Side chains at the interface of a minibinder and a GrpB family protein

The starting design is a helical minibinder of 72 residues, and its target is a bacterial GrpB family protein.

Target sequence: MKIEVVPYSDEWPEAFKKEKRALLELGIPGITRIHHIGSTSVEGLAAKPIIDIMIEVESLDVLDRHQARMESLGYEAFGENGISRRRYYQKGGEHRTHQIHAFQNADPHVCRHLAFRDYLRQHPKVCDEYARLKAQVAADCNHDIDRYCAGKNDFIQFHEARALEYMSSPRDATEG

Starting design: QSEAEREEERVKALIKLFQLLNYYIDNDDGNKEEKAAAKQRLDDFLKSPEAKAAGLDDAVLKEAQAEALKRQ

Folding the sequences together gives this model.
Amino acid sequence: MKIEVVPYSDEWPEAFKKEKRALLELGIPGITRIHHIGSTSVEGLAAKPIIDIMIEVESLDVLDRHQARMESLGYEAFGENGISRRRYYQKGGEHRTHQIHAFQNADPHVCRHLAFRDYLRQHPKVCDEYARLKAQVAADCNHDIDRYCAGKNDFIQFHEARALEYMSSPRDATEG
Amino acid sequence: QSEAEREEERVKALIKLFQLLNYYIDNDDGNKEEKAAAKQRLDDFLKSPEAKAAGLDDAVLKEAQAEALKRQ
Repeated sequence: MKIEVVPYSDEWPEAFKKEKRALLELGIPGITRIHHIGSTSVEGLAAKPIIDIMIEVESLDVLDRHQARMESLGYEAFGENGISRRRYYQKGGEHRTHQIHAFQNADPHVCRHLAFRDYLRQHPKVCDEYARLKAQVAADCNHDIDRYCAGKNDFIQFHEARALEYMSSPRDATEG
Repeated sequence: QSEAEREEERVKALIKLFQLLNYYIDNDDGNKEEKAAAKQRLDDFLKSPEAKAAGLDDAVLKEAQAEALKRQ
């Protein structure tokens, strides 16, 4: 498996829309919203070409009971996969094409993912800094996986906190 | 346990190692909590009887990390 960050592709929004349609057609009750999240959801941002999808549900148990429907689209279920109150799925096997993060409505992770996405969409200079940081961390990690993975933590923590404050603004929150 | 069964279990363990490694590496937009969770799952697997029985030692891990990162 390779790490491959590529320039932004206009095909990524279309890939999301196609997958959203397929997911809605499964007819799983209680899915309330399906969002494109992560770097592939931000125009102009270089990313790994894996479509990140967030699903909001009324109850995670409903997804568990309909695991066979998820599997019919090629999704493998991983349960929480280390994040409490999440359902995580991957599609594409060794050549992962999509991954799903499902949360119950109003879970703090829902707001976190959307706030970070919206913040990056609104702040192109921050996106440029993020892209440069990704490249710098890759160049400087000296094949140390922990340095590679942790090298972005401070940047993400800082901007995620700002993104959440921006979303919590009374005027921004009402735009919803 | 036959030799074929041991080899099959080794292959399954290697596949799981690469899945966990790539989940950790590919967590580009993950925050500190999400990255720590990915790291914890990798570490827990490396300590497991499954990984030990499959011979996933430091040398194998070092080679796998280098392979995963060589395009960075």

Every structure and binding outcome here comes from a computer's assessment of predicted interfaces, and none is measured.

The binder's first and fourth helices gather around target Ile145 and Tyr148, while its second helix runs past target Asn81, Gly82 and Ile83. The loop after the first helix reaches target Ser39, Tyr130 and Lys152. Each candidate is built from the best design so far, the incumbent, and compared with it.

1. What do F18E in the first helix and D29F in the loop do together? Result: the modelled interface improves, and both changes carry forward. Binder Phe18 has no steady partner, whereas Glu18 forms a salt bridge with target Lys2. Binder Phe29 gives up the aspartate's hydrogen bonds to target Ser39 and Tyr130 but reaches the hydrophobic Phe116 and Leu120. Both substitutions plausibly suit their surroundings, though their contributions cannot be separated.

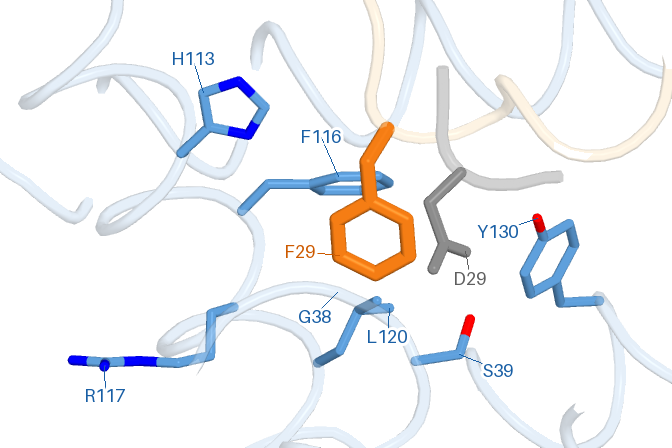
D29F, with the old side chain in gray, the new one in orange and target residues, including Ser39, Phe116 and Leu120, in blue. Dashes in these pictures mark polar contacts in a single prediction; the description keeps to bonds found in a majority of the models.

2. How does L21I in the first helix fare with R41F in the second? Result: the modelled interface improves, making this the incumbent. Branched Ile21 rests against target Ile145, which the leucine only grazes. Binder Phe41 loses the arginine's hydrogen bond to target Asn81 but stays against it, and binder Tyr23 gains a bond to that asparagine. Closer hydrophobic packing may contribute.

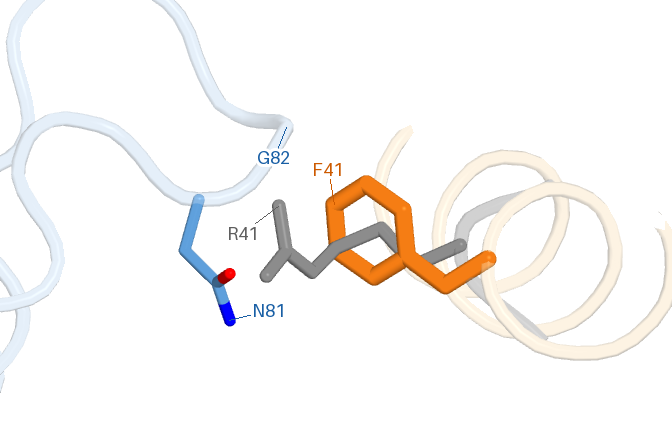
R41F beside target Asn81 and Gly82.

3. What follows from E18D and D26Y, both in the first helix? Result: the modelled interface deteriorates sharply, and the incumbent stays. The candidate cannot be placed reliably on the target. In the incumbent, Glu18 and Asp26 form salt bridges with target Lys2 and Lys48, so shortening one acid and replacing the other with a bulky neutral ring could disrupt both.

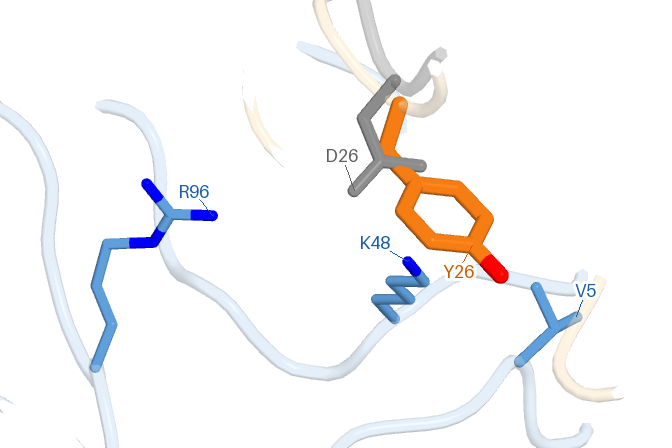
D26Y laid onto the earlier design's pose, near target Val5, Lys48 and Arg96.

4. What happens with N31V in the loop and A37E in the second helix? Result: a large deterioration in the modelled interface, so neither is kept. No dependable binding arrangement emerges. The incumbent's Asn31 lies against target Arg112 and its Ala37 against target Gly82. Glutamate may crowd a spot that fits alanine, and valine may restrict the loop's shape.

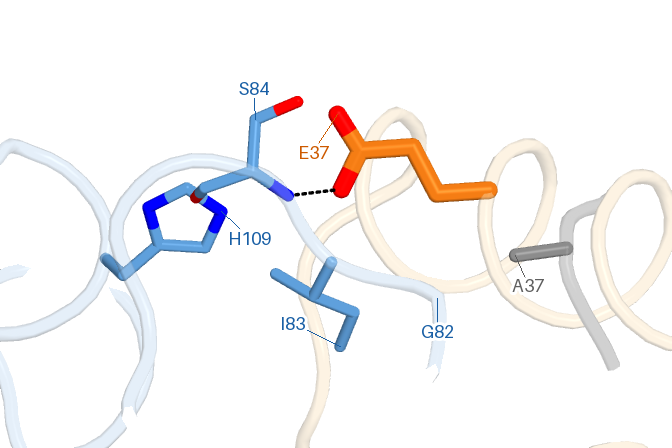
A37E with target Gly82, Ile83, Ser84 and His109.

5. Where do E34K in the second helix and L69E in the fourth lead? Result: the modelled interface is far worse, and both are dropped. The binder's position becomes uncertain, leaving only the old contacts as clues. Lysine reverses the charge that pairs binder Glu34 with target Arg86. Glutamate introduces charge where binder Leu69 nestles among target Cys141, His143, Ile145 and Tyr148, a patch that probably prefers hydrocarbon.

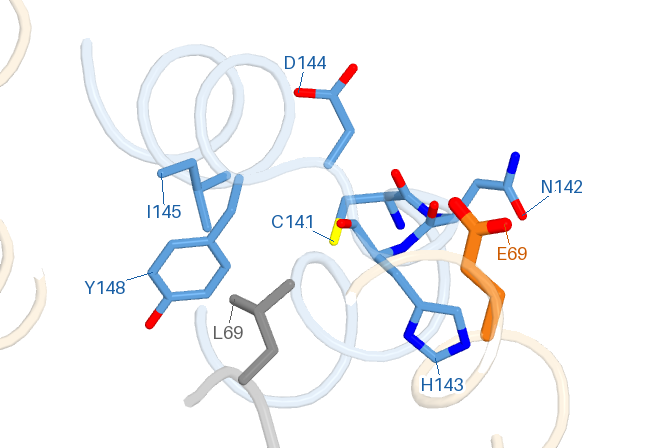
L69E overlaid on the earlier pose, among target Cys141, His143, Ile145 and Tyr148.

6. How about D28A in the loop with R71S in the fourth helix? Result: the modelled interface deteriorates, and the incumbent holds. Alanine cannot reproduce binder Asp28's hydrogen bond to target Tyr130 or its salt bridge to Lys152. The binder shifts, bringing Ala28 to target Phe116, while Ser71 meets target Lys48 in place of Lys2, Glu4 and Val5. Either lost attachment could account for the movement.

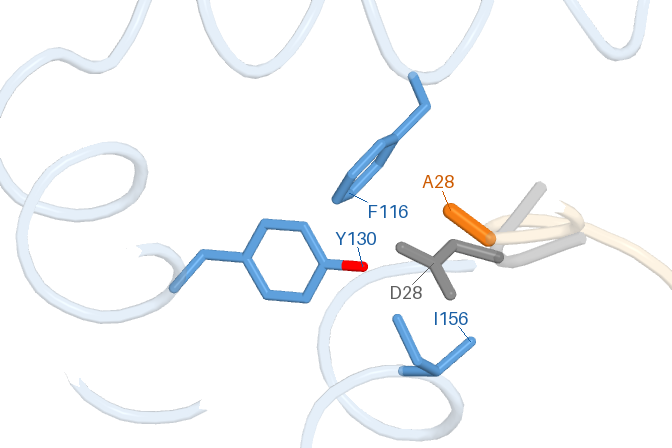
D28A with the old binder laid onto the new pose, near target Phe116, Tyr130 and Ile156.

7. What comes of Q65V and A66S, neighbours in the fourth helix? Result: the modelled interface deteriorates greatly, and the pair is set aside. Binder Val65 still touches target Ile145 but lacks the glutamine's hydrogen bond to its backbone, and Ser66 only brushes target His143. Binder Ile21 and Phe29 also lose contacts, suggesting that the disturbance spreads.

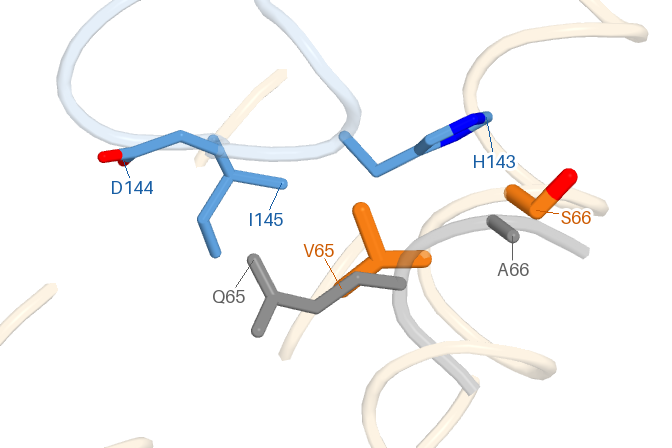
Q65V and A66S beside target His143, Asp144 and Ile145.

8. What is the effect of I15H in the first helix with R71K in the fourth? Result: the modelled interface is essentially unchanged, so the incumbent remains. Binder His15 meets target Glu94 as isoleucine does. Binder Lys71 keeps the positive charge, the contact with target Glu4 and the backbone hydrogen bond to Val5. Its new bond to the target's Met1 backbone may offset the loss of binder Glu18's salt bridge.

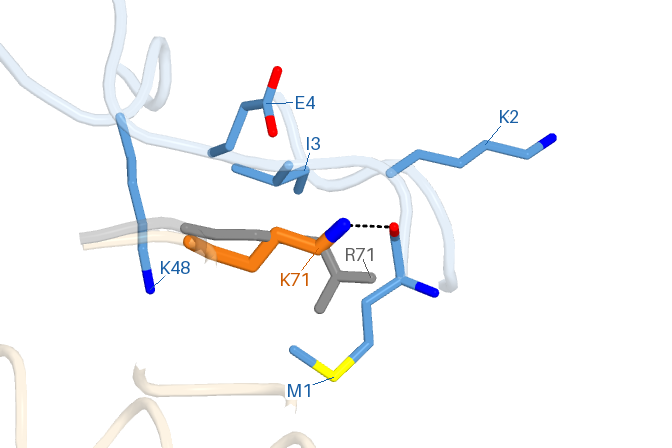
R71K near target Met1, Lys2, Ile3 and Glu4.

9. How does the design respond to N31W in the loop and E33M in the second helix? Result: the modelled interface worsens severely, and neither change survives. The prediction settles on no trustworthy placement. Tryptophan may be too large for binder Asn31's place beside target Arg112, while methionine removes a charge next to target Ile83. Either could be responsible.

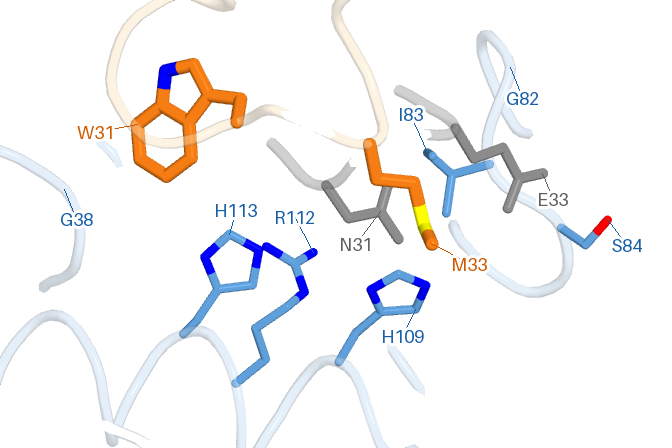
N31W and E33M superimposed on the earlier pose, with target Ile83, His109 and Arg112.

10. What about G30Q in the loop alongside K39N in the second helix? Result: a steep deterioration of the modelled interface leaves the incumbent in place. How this candidate would sit is unclear. Neutral asparagine cannot preserve binder Lys39's salt bridge with target Asp146. Binder Gly30 hardly meets target Arg112, but its flexibility may help the loop turn.

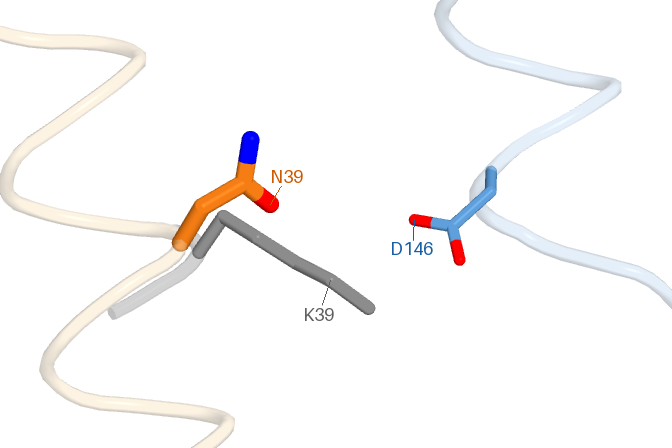
K39N laid onto the earlier pose, opposite target Asp146.

11. What do D26A in the first helix and F41D in the second produce? Result: the modelled interface deteriorates heavily, and both are discarded. There is no reliable arrangement to inspect. Alanine removes the acid that pairs with target Lys48, and aspartate replaces the broad ring against target Asn81 with a short, charged group. As in candidate 3, losing binder Asp26 is a plausible cause, though it is not isolated.

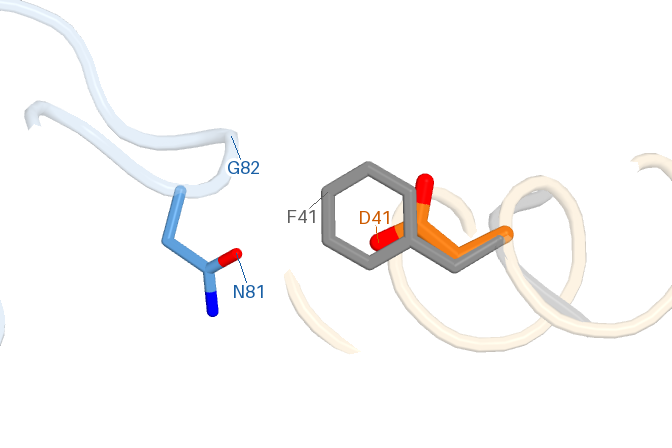
F41D overlaid on the earlier pose, beside target Asn81 and Gly82.

12. How do V11R in the first helix and N31G in the loop compare with the incumbent? Result: the modelled interface improves, and both are adopted. Neither residue at binder position 11 makes a steady contact here. Binder Gly31 only skims target Arg112 and Glu160, but neighbouring Gly30 gains a backbone hydrogen bond to that arginine. Glycine may let the loop settle, which would fit the poor showing of candidates with valine or tryptophan here.

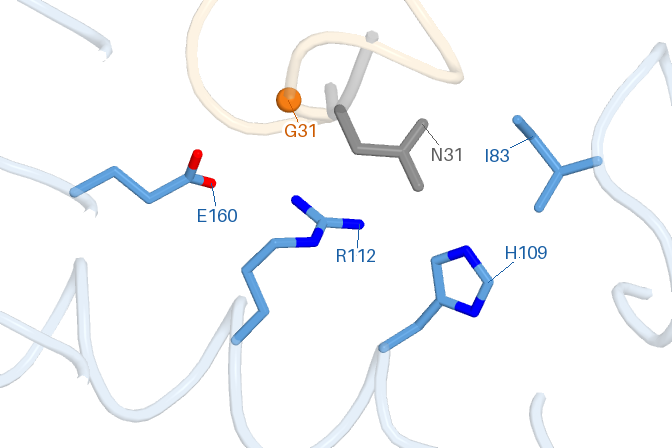
N31G with target Ile83, His109, Arg112 and Glu160.

13. What happens when I21W in the first helix joins F41V in the second? Result: the modelled interface is much poorer, and the incumbent stands. Binder Trp21 reaches target Met1 and Ile3 as well as Ile145, while Val41 scarcely reaches target Asn81. Binder Tyr24, Asp28 and Phe29 lose interactions, so the large ring may gain its contacts at the expense of the wider fit.

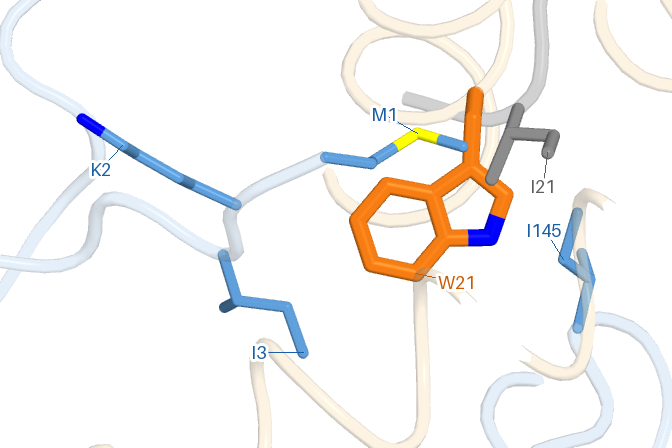
I21W among target Met1, Lys2, Ile3 and Ile145.

14. Where does Q19N in the first helix, paired with F41R in the second, take the design? Result: the modelled interface deteriorates, so this candidate is passed over. The binder shifts, with Asn19 engaging target Asn81 and Arg86 instead of lying loosely by Gly93, Glu94 and Arg96. Binder Arg41 makes only glancing contacts, and Asp26 loses its salt bridge to target Lys48. The new placement apparently costs more than it gains.

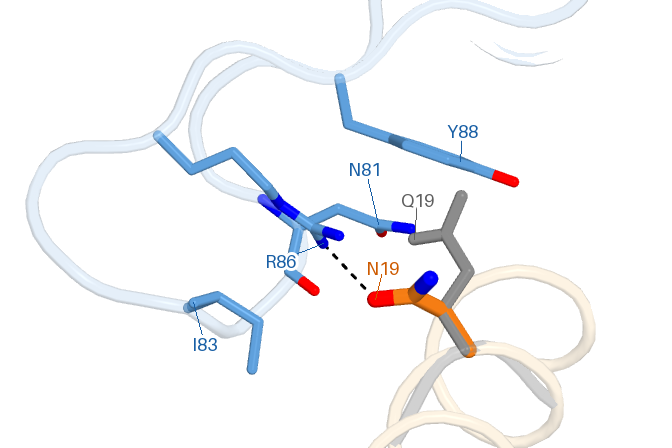
Q19N with the old binder laid onto the new pose, near target Asn81, Arg86 and Tyr88.

15. What does F41R do in company with L61F in the fourth helix? Result: the modelled interface improves, and this becomes the incumbent. Binder Phe61 reaches target Ile145, whereas leucine has no steady contact. Binder Arg41 hydrogen-bonds to the target's Asn81 backbone despite the nearby positive Arg86, and binder Gln19 gains bonds to target Gly93, Glu94 and Arg96. Since F41R also appears in candidate 14, the different outcome likely reflects adding Phe61, retaining Gln19, or both.

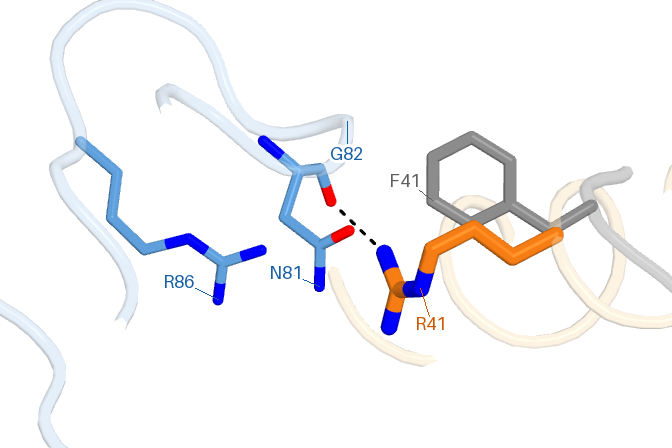
F41R beside target Asn81, Gly82 and Arg86.

16. How do I21M in the first helix and A66T in the fourth fare? Result: the modelled interface deteriorates, and neither is retained. Binder Met21 still meets target Ile145, and Thr66 still meets target His143. Hydrogen bonds elsewhere are both gained and lost, so the contacts do not clearly explain the decline.

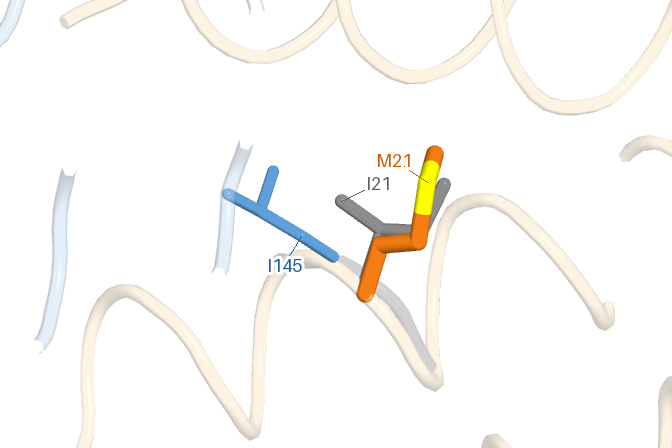
I21M next to target Ile145.

The best design overall is candidate 15, whose confidently predicted interface ranks far above the starting one. It carries V11R, F18E, L21I, D29F, N31G and L61F, with position 41 back at arginine.

Final design: QSEAEREEERRKALIKLEQLINYYIDNDFGGKEEKAAAKQRLDDFLKSPEAKAAGLDDAVFKEAQAEALKRQ

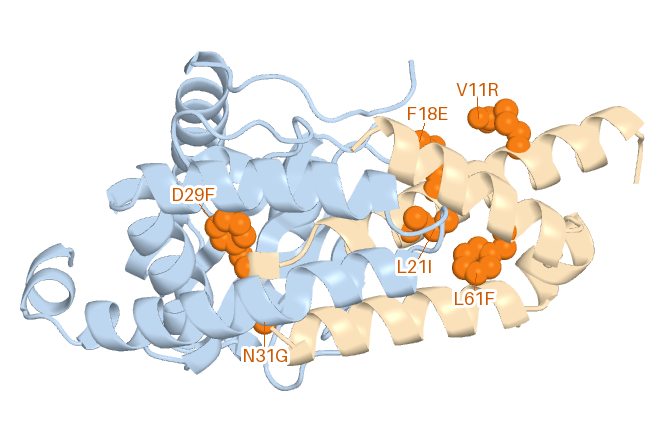
The final complex, with the target in pale blue, the binder in pale orange and side chains that differ from the start as orange spheres.

The predictions favor hydrophobic cover in two places. Binder Ile21, Tyr24, Ile25, Phe61 and Leu69 surround target Ile145, with binder Gln65 hydrogen-bonding to its backbone. In the binder's loop, an aromatic ring at position 29 lies against target Val42, Phe116 and Leu120.

Around these patches they favor complementary charges. Binder acids at 18, 26, 28 and 34 pair with target Lys2, Lys48, Lys152 and Arg86, respectively. Binder Lys39 pairs with target Asp146 and, in the final complex, Arg11 with target Glu94. The best binder also keeps a long polar glutamine at 19, glycines at 30 and 31, and small alanines at 37 and 66. Position 41 accommodates arginine or phenylalanine, both large enough to rest against target Asn81.

Because the changes come in pairs, advice on any single position is an inference. On that footing, the predictions argue against removing or reversing the paired charges, putting charge at binder position 69, enlarging positions 21, 30, 31, 37 or 66, and shortening the side chains at 19, 41, 65 or 71.